# Substitutions in a nanobody designed against FabZ

The target is 3-hydroxyacyl-[acyl-carrier-protein] dehydratase FabZ from Planctomycetaceae.

Target sequence: MDQEQIKECIPHRDPFLWIDEVLELSENNIHATTYINPDLPVFQGHYPDFPIMPGVLQIEMALQAGAILISRKHALEADKVPVATRINNVKFKHMVRPGDTANVYVEVTERLKDTFYMTGKIVVDGQTCTRLDFAATATDSPG

Starting nanobody, numbered sequentially rather than by an antibody scheme: EVQLVESGGGVVQPGGSLRLSCVASRISYSLGNMAWYRQTPGNQRDWLATISFDGATAYADSVKGRFTVSRDNAKNTVYLQMNSLRPEDTALYYCRDNLRGYWGQGTLVTVSS

This is the structural model for those sequences.
Amino acid sequence: MDQEQIKECIPHRDPFLWIDEVLELSENNIHATTYINPDLPVFQGHYPDFPIMPGVLQIEMALQAGAILISRKHALEADKVPVATRINNVKFKHMVRPGDTANVYVEVTERLKDTFYMTGKIVVDGQTCTRLDFAATATDSPG
Amino acid sequence: EVQLVESGGGVVQPGGSLRLSCVASRISYSLGNMAWYRQTPGNQRDWLATISFDGATAYADSVKGRFTVSRDNAKNTVYLQMNSLRPEDTALYYCRDNLRGYWGQGTLVTVSS
């Protein structure tokens, strides 16, 4: 799944689309990738002499991968969209740096009505850099 | 500019069946996640069913067990099979591209004895 197909699944667009490609997609699992471009404007401020990918943007990568998975493998009623309602148990184990390719893994562990419970991790060169738990709830689309 | 085109509406007796189709006006436009709605005069459009690109489905309680949404991605087409039709199913039926918010013009279904 390339970026054009990803844009058919989720409403996110440049400069806030953080998924480049989906490599594997099943009912409850997604494996996506994103290249950590050294020219990203965020590196001008985070940090000027020590550029690292902000942890909150890594969380966003997991949220977007989860949204793609829900969009493709789980039907929602009406024009509802999944919106993150809870993020917890976040662990940042290793830095993600300019030039890395981040492997984003998300699993749906449970669905209760309109709420999806998920785990996510960011992996660079076989090393888990970030892991989290999160939930998304289907809500009415804005617009 | 893309338009969605519904077809297959008509007049049927109670207990009858119809199959609706939804296509895009441009061959280059791929149908993504799609939904079916219906509308009676003076009312809001009611959601009936959703189908994801990969074939996951959801239904409104009012049609569950009677209506089936399906798709043929090779033909870029989405269907609504309507069985055991009732007079209260009389409405204008629309398909919708959920992500992009496009609507069709609608196809009329009339269920009358």
């Amino acid at each position: 799944m390339d970026q054009e197909q990803i844009k058919e699944c989720i409403p996110h667009r440049d400069p806030f689309l953080w998924i480049d490609e989906v490599l594997e997609l099943s009912e409850n699992n997604i494996h996506a990738t994103t290249y950590i471009n050294p020219d990203l404007p965020v590196f001008q401020g985070h940090y000027p002499d020590f550029p690292i990918m902000p942890g909150v943007l890594q969380i966003e990568m997991a949220l977007q991968a989860g949204a793609i998975l829900i969009s493709r493998k789980h039907a929602l009623e009406a024009d509802k969209v999944p919106v993150a309602t809870r993020i917890n148990n976040v662990k940042f184990k290793h830095m993600v740096r300019p030039g890395d390719t981040a492997n984003v893994y998300v699993e749906v562990t449970e669905r209760l009505k309109d709420t999806f419970y998920m785990t996510g991790k960011i992996v660079v060169d076989g090393q888990t850099c970030t892991r989290l738990d999160f939930a998304a709830t289907a809500t009415d689309s804005p617009g | 500019e893309v338009q969605l085109v519904e077809s297959g509406g008509g007049v049927v007796q109670p207990g009858g069946s119809l199959r609706l189709s939804c296509v895009a006006s441009r061959i280059s436009y791929s149908l993504g996640n799609m939904a079916w709605y219906r509308q009676t005069p003076g009312n809001q459009r009611d959601w009936l069913a959703t189908i994801s690109f990969d074939g996951a489905t959801a239904y409104a309680d009012s049609v569950k067990g009677r209506f089936t949404v399906s798709r043929d991605n090779a033909k870029n087409t989405v269907y609504l099979q309507m069985n055991s039709l009732r007079p209260e199913d009389t409405a204008l039926y629309y398909c919708r591209d959920n992500l992009r918010g496009y609507w069709g013009q609608g196809t009329l279904v009339t269920v009358s004895s």

All structures and effects on binding here are a model's predictions, not measurements.

## S52P+F53W

The starting nanobody is the first reference. In its CDR2 loop, Ser52 and Phe53 both lie against target Arg72, and Ser52 also hydrogen-bonds to that residue's backbone. Relative to the reference, S52P+F53W greatly weakens the predicted association.

No reliable bound structure emerges. Proline lacks serine's hydroxyl and restricts the loop, while tryptophan adds bulk, so either could be responsible.

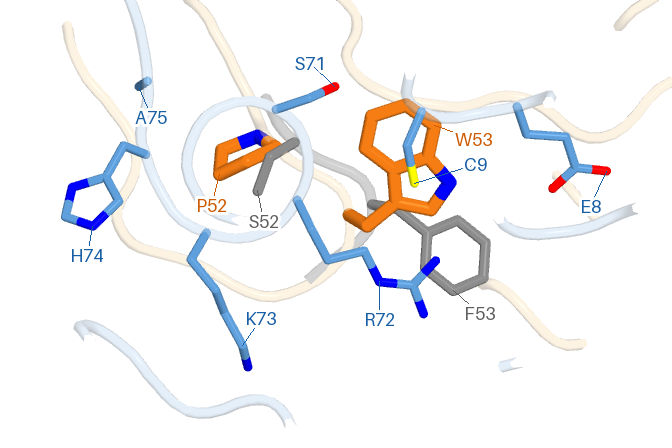
S52P+F53W near target Arg72 and Lys73, with old side chains gray, new ones orange and target residues blue. Dashes in these pictures mark polar contacts in a single prediction; the discussion ignores those that don't recur across predictions.

## A56S+N98L

Binder Ala56 rests against target Lys73 and His74, while Asn98, in CDR3, grazes target Ala78 and Asp79. Once A56S+N98L is in the sequence, affinity is expected to be much lower.

The model cannot place this mutant with confidence, leaving no contacts to tell the two effects apart.

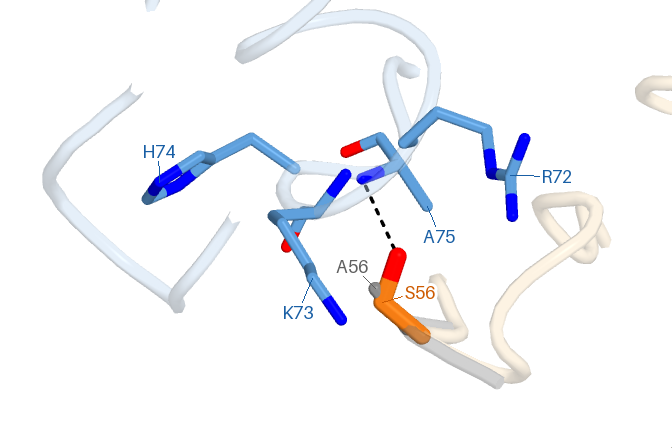
A56S near target Lys73, His74 and Ala75.

## D54F

Binder Asp54, in CDR2, forms salt bridges with target Arg72 and Lys73. D54F is predicted to make the nanobody bind far worse.

Its position on the target becomes uncertain. Phenylalanine cannot pair with the two positive charges, which plausibly contributes to the loss.

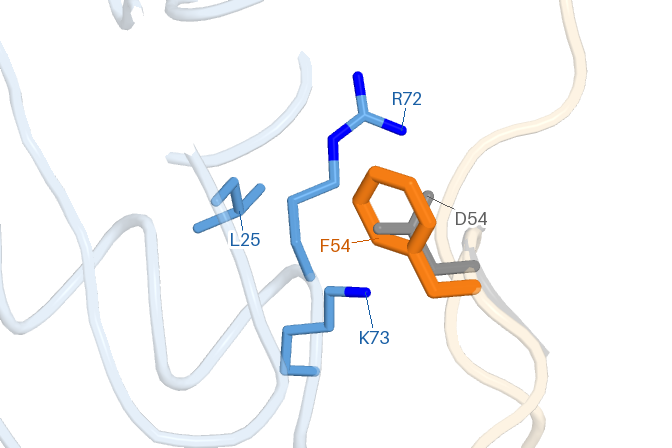
D54F near target Leu25, Arg72 and Lys73.

## A58L+R96V

Binder Ala58, in CDR2, touches target Ala75, and Arg96, in CDR3, forms a salt bridge with target Asp79. Carrying A58L+R96V, the modelled complex appears less stable than the reference.

Leu58 reaches target Ala75, Leu76 and Glu77, and binder Tyr37 meets target Ala78, but Val96 makes no lasting contact. Losing the salt bridge may outweigh the added packing.

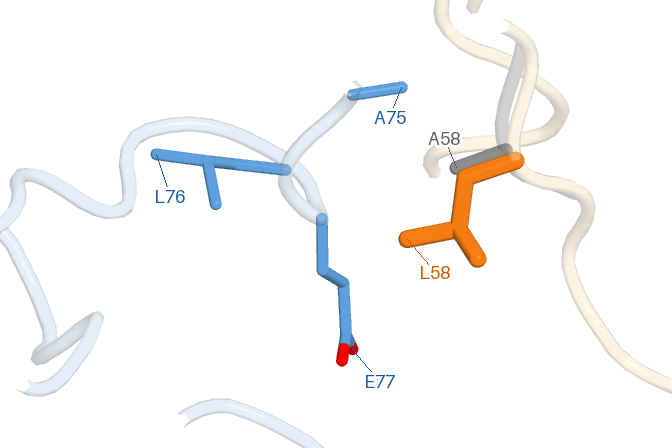
A58L beside target Ala75, Leu76 and Glu77.

## A56S

This mutant adds only a hydroxyl to binder Ala56, the neighbour of target Lys73 and His74. Compared with the reference, A56S sharply weakens the computed association.

There is no dependable structure to explain why. A hydroxyl gives up water on entering an interface, and in this sequence it may find too little in return. The earlier loss with A56S+N98L therefore says little about Leu98.

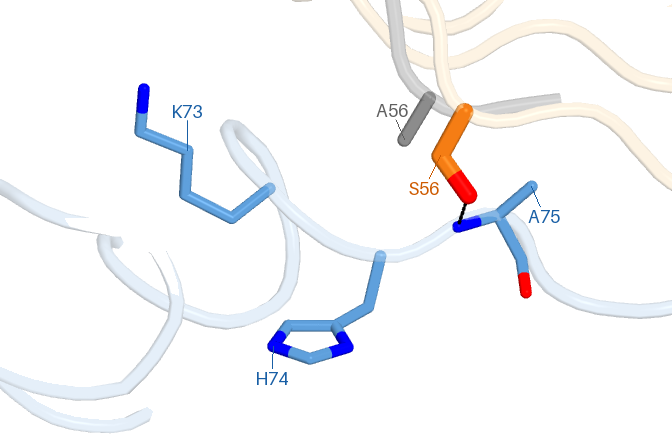
A56S beside target Lys73, His74 and Ala75.

## A56W

The same binder alanine, next to target Lys73 and His74, now becomes tryptophan. With A56W in place, predicted affinity is far lower.

The model settles on no convincing complex. A large indole ring probably does not fit where a methyl group already meets the target.

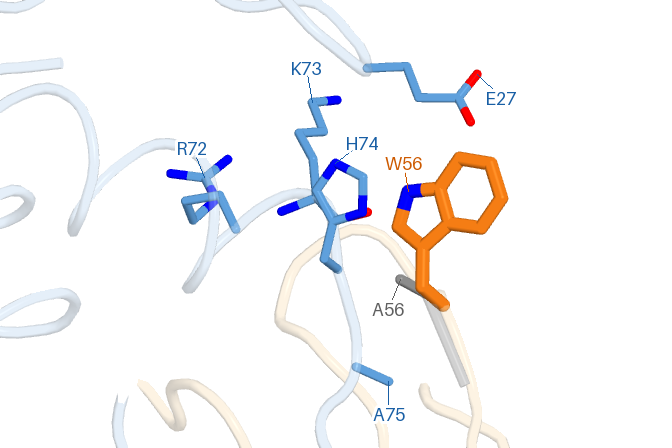
A56W near target Glu27, Lys73 and His74.

## A58L

Binder Ala58, which touches target Ala75, becomes leucine while Arg96 stays. A58L is predicted to make the nanobody bind better, and this mutant becomes the reference.

Leu58 spans target Ala75, Leu76 and Glu77, probably burying surface that alanine cannot reach. Binder Thr50 also gains contact with target Ala75, and binder Asn98 hydrogen-bonds to the backbone of target Ala78. Since A58L helps alone, R96V is the likely liability in the earlier pair.

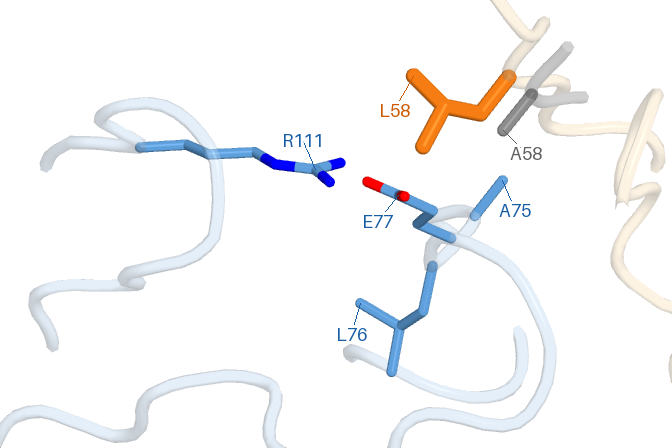
A58L with target Ala75, Leu76, Glu77 and Arg111.

## F53H+N98D

Binder Phe53 leans on target Arg72, while binder Asn98 bonds to the backbone of target Ala78 and touches Asp79. With F53H+N98D, the computed complex looks much less stable than the reference.

No trustworthy binding geometry results. Asp98 would lose the amide's hydrogen-bond donor and bring negative charge near target Asp79, but the histidine may also contribute.

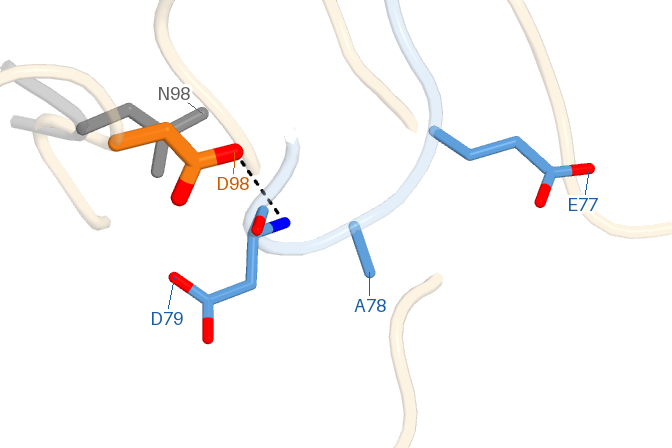
N98D near target Glu77, Ala78 and Asp79.

## S52G+D54L

Binder Ser52 bonds to the backbone of target Arg72, and binder Asp54 pairs with the charges of Arg72 and Lys73. Against the reference, S52G+D54L greatly weakens the modelled association.

The bound arrangement is again unresolved. Both polar side chains are gone and glycine may loosen the loop, though neither substitution's share can be isolated.

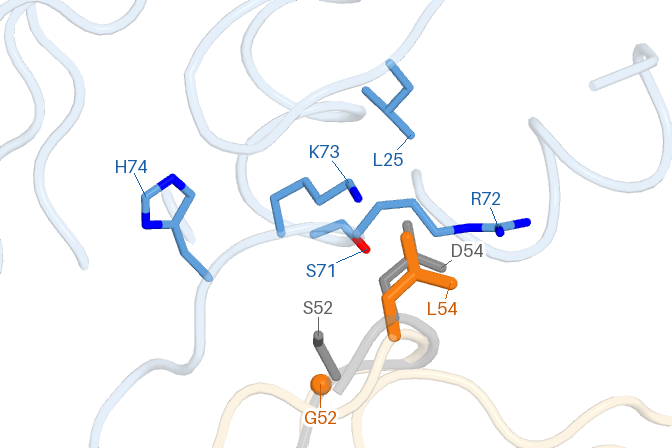
S52G+D54L near target Ser71, Arg72 and Lys73.

## D54E

Binder Asp54, the partner of target Arg72 and Lys73, is lengthened by a methylene and keeps its charge. Once D54E is present, expected affinity is much lower.

Glu54 retains both salt bridges and adds a backbone-to-backbone hydrogen bond with target Arg72, so the contacts do not explain the drop. Perhaps the longer side chain is costlier to hold in position. Charge alone seems insufficient here.

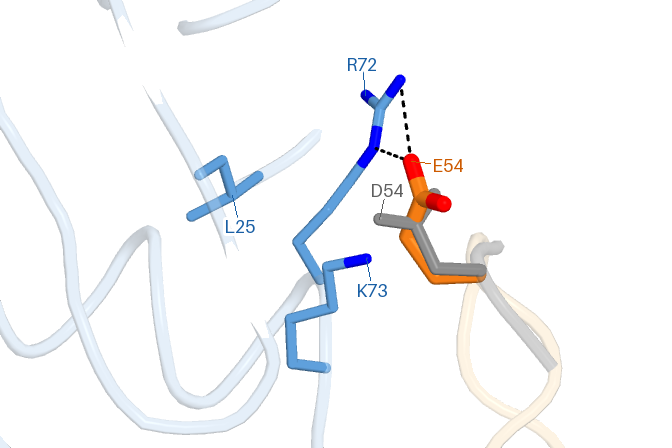
D54E beside target Leu25, Arg72 and Lys73.

## N33R+L58K

Binder Asn33, in CDR1, hydrogen-bonds to both the backbone and side chain of target Ser71. Binder Leu58 covers target Ala75 through Glu77. N33R+L58K is predicted to make the nanobody bind worse.

Arg33 leaves Ser71 for the backbone of target Lys80. Lys58 still touches target Leu76 and Glu77 but sits near the positive target Arg111, and both it and binder Thr50 lose target Ala75. Repulsion and lost contacts could each matter, despite a new backbone bond between binder Asp54 and target Arg72.

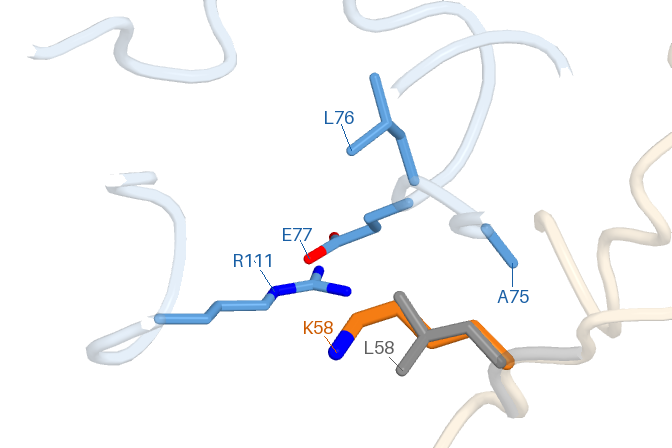
L58K with target Ala75, Leu76, Glu77 and Arg111.

## T57I

Binder Thr57, in CDR2, only brushes target Ala75. Carrying T57I, the modelled complex appears about as stable as the reference, which keeps its threonine.

Ile57 makes the same marginal contact. This side chain probably lies too far outside the interface for the change in polarity to count.

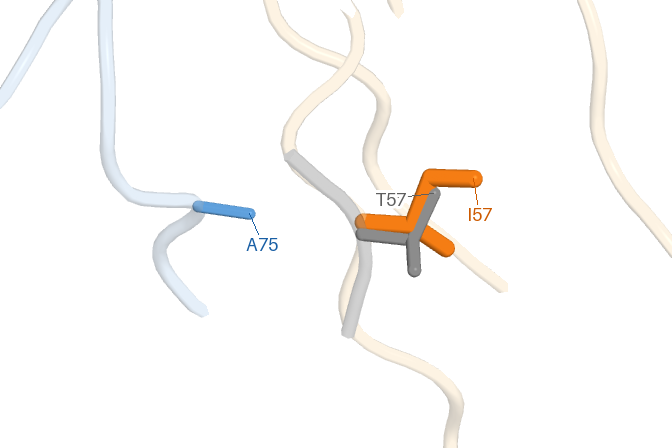
T57I near target Ala75.

## S52T

Binder Ser52, hydrogen-bonded to the backbone of target Arg72, gains a methyl group. Relative to the reference, S52T strengthens the predicted association, and it joins A58L in the new reference.

Thr52 preserves the bond while nestling against target Arg72 and Ala75. Unlike proline or glycine, threonine keeps the hydroxyl, and its methyl likely fills a small gap.

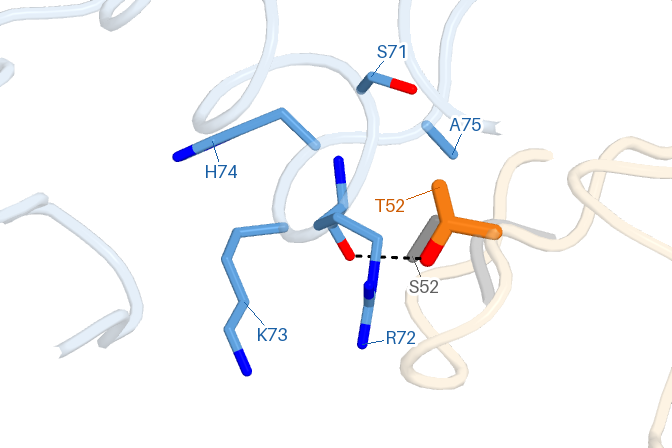
S52T beside target Ser71 through Ala75.

## N33T+N98M

Binder Asn33 bonds to the side chain and backbone of target Ser71, and binder Asn98 to the backbone of target Ala78. With N33T+N98M in the sequence, computed affinity is far lower.

Thr33 keeps only the backbone bond, and Met98 merely touches Ala78. Elsewhere, binder Ser30 bonds to target Glu8, binder Leu99 meets target Cys9, and binder Arg100 approaches the like-charged target Arg13. The lost amide bonds and this repulsion may outweigh the gains.

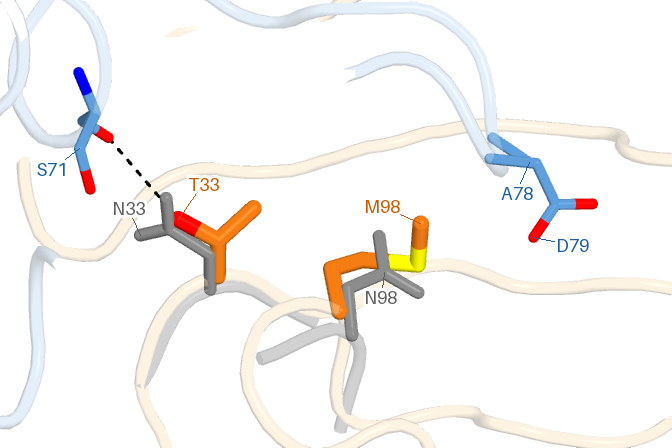
N33T+N98M with target Ser71, Ala78 and Asp79.

## G32S+F53W

Binder Gly32, in CDR1, has no consistent target contact, whereas binder Phe53 lies against target Arg72. G32S+F53W is expected to make the nanobody bind worse.

Ser32 gains a hydrogen bond to the backbone of target Glu8, and Trp53 stays on Arg72. These contacts do not account for the decline, a reminder that a mutant with an extra hydrogen bond need not fare better.

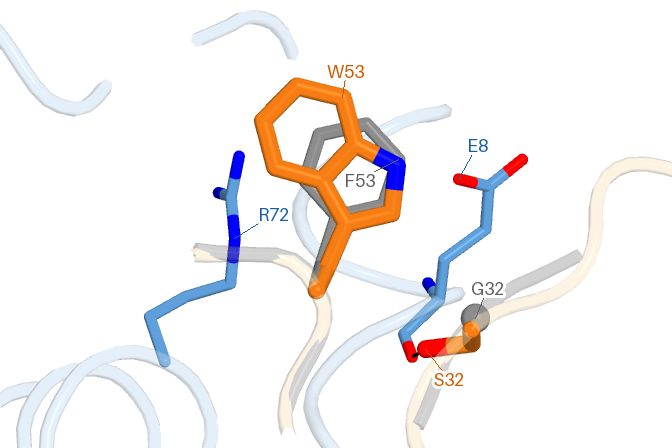
G32S+F53W with target Glu8 and Arg72.

## F53M+A56S

In the reference, binder Phe53 touches target Arg72 and binder Ala56 touches target His74. Carrying F53M+A56S, the predicted complex appears more stable, and both substitutions are kept.

Met53 remains against Arg72, while Ser56 contacts target Lys73 and hydrogen-bonds to the backbones of Lys73 and Ala75. A56S alone is strongly unfavorable in the starting sequence, so context seems to matter: Met53, Thr52 or Leu58 may position the loop so that the hydroxyl finds partners. Neither new substitution can take the credit alone.

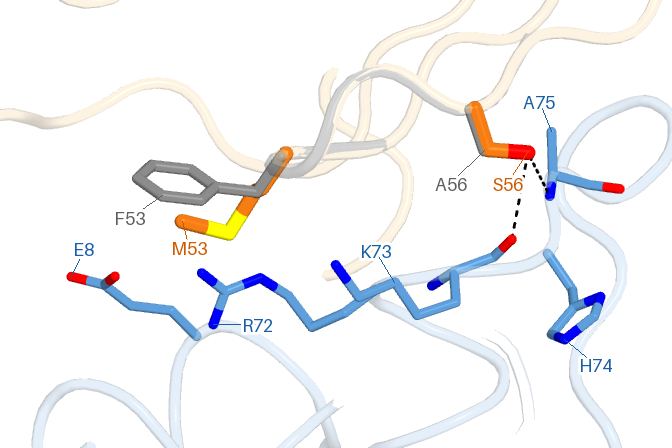
F53M+A56S beside target Arg72, Lys73, His74 and Ala75.

## S52T+F53M+A56S+A58L

The best design overall carries these four substitutions. It is predicted to bind far better than the starting nanobody, with moderate confidence in the modelled interface.

Final sequence: EVQLVESGGGVVQPGGSLRLSCVASRISYSLGNMAWYRQTPGNQRDWLATITMDGSTLYADSVKGRFTVSRDNAKNTVYLQMNSLRPEDTALYYCRDNLRGYWGQGTLVTVSS

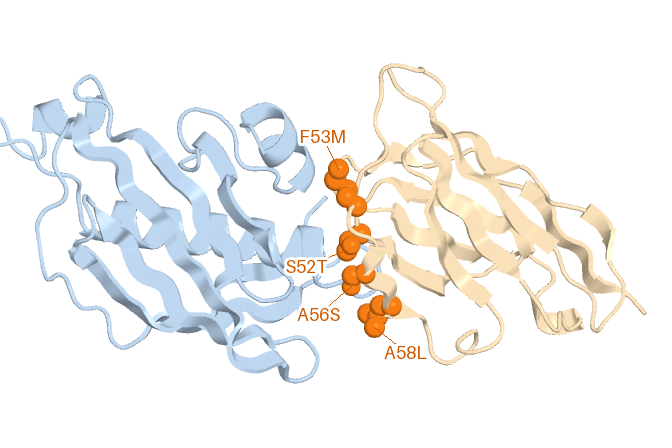
The final complex, with the target pale blue, the binder pale orange and the substituted side chains as orange spheres.

## What this target wants from a binder

The predictions favor a binder that follows target Ser71 through Asp79, from a helix into a loop, hydrogen-bonding to the backbone along the way. Compact polar side chains do this work: amides at binder positions 33 and 98, and hydroxyls at 50, 52 and, given suitable neighbours, 56. Charge pairs hold both ends, with binder Asp54 facing target Arg72 and Lys73, and binder Arg96 facing target Asp79.

Around these bonds, the model favors modest added packing from binder Thr52 and Leu58, and accepts methionine at 53. Framework Tyr37 and Trp47 flank target Ala78, and binder Leu99 covers target Glu8, Ile10 and Pro11, although no mutant tests these three positions.

The predictions argue against replacing binder Asp54, even with glutamate, removing Arg96, or putting tryptophan at 56. Less directly, paired substitutions caution against losing the hydroxyl at 52 or the amides at 33 and 98, and against tryptophan at 53 or a positive charge at 58.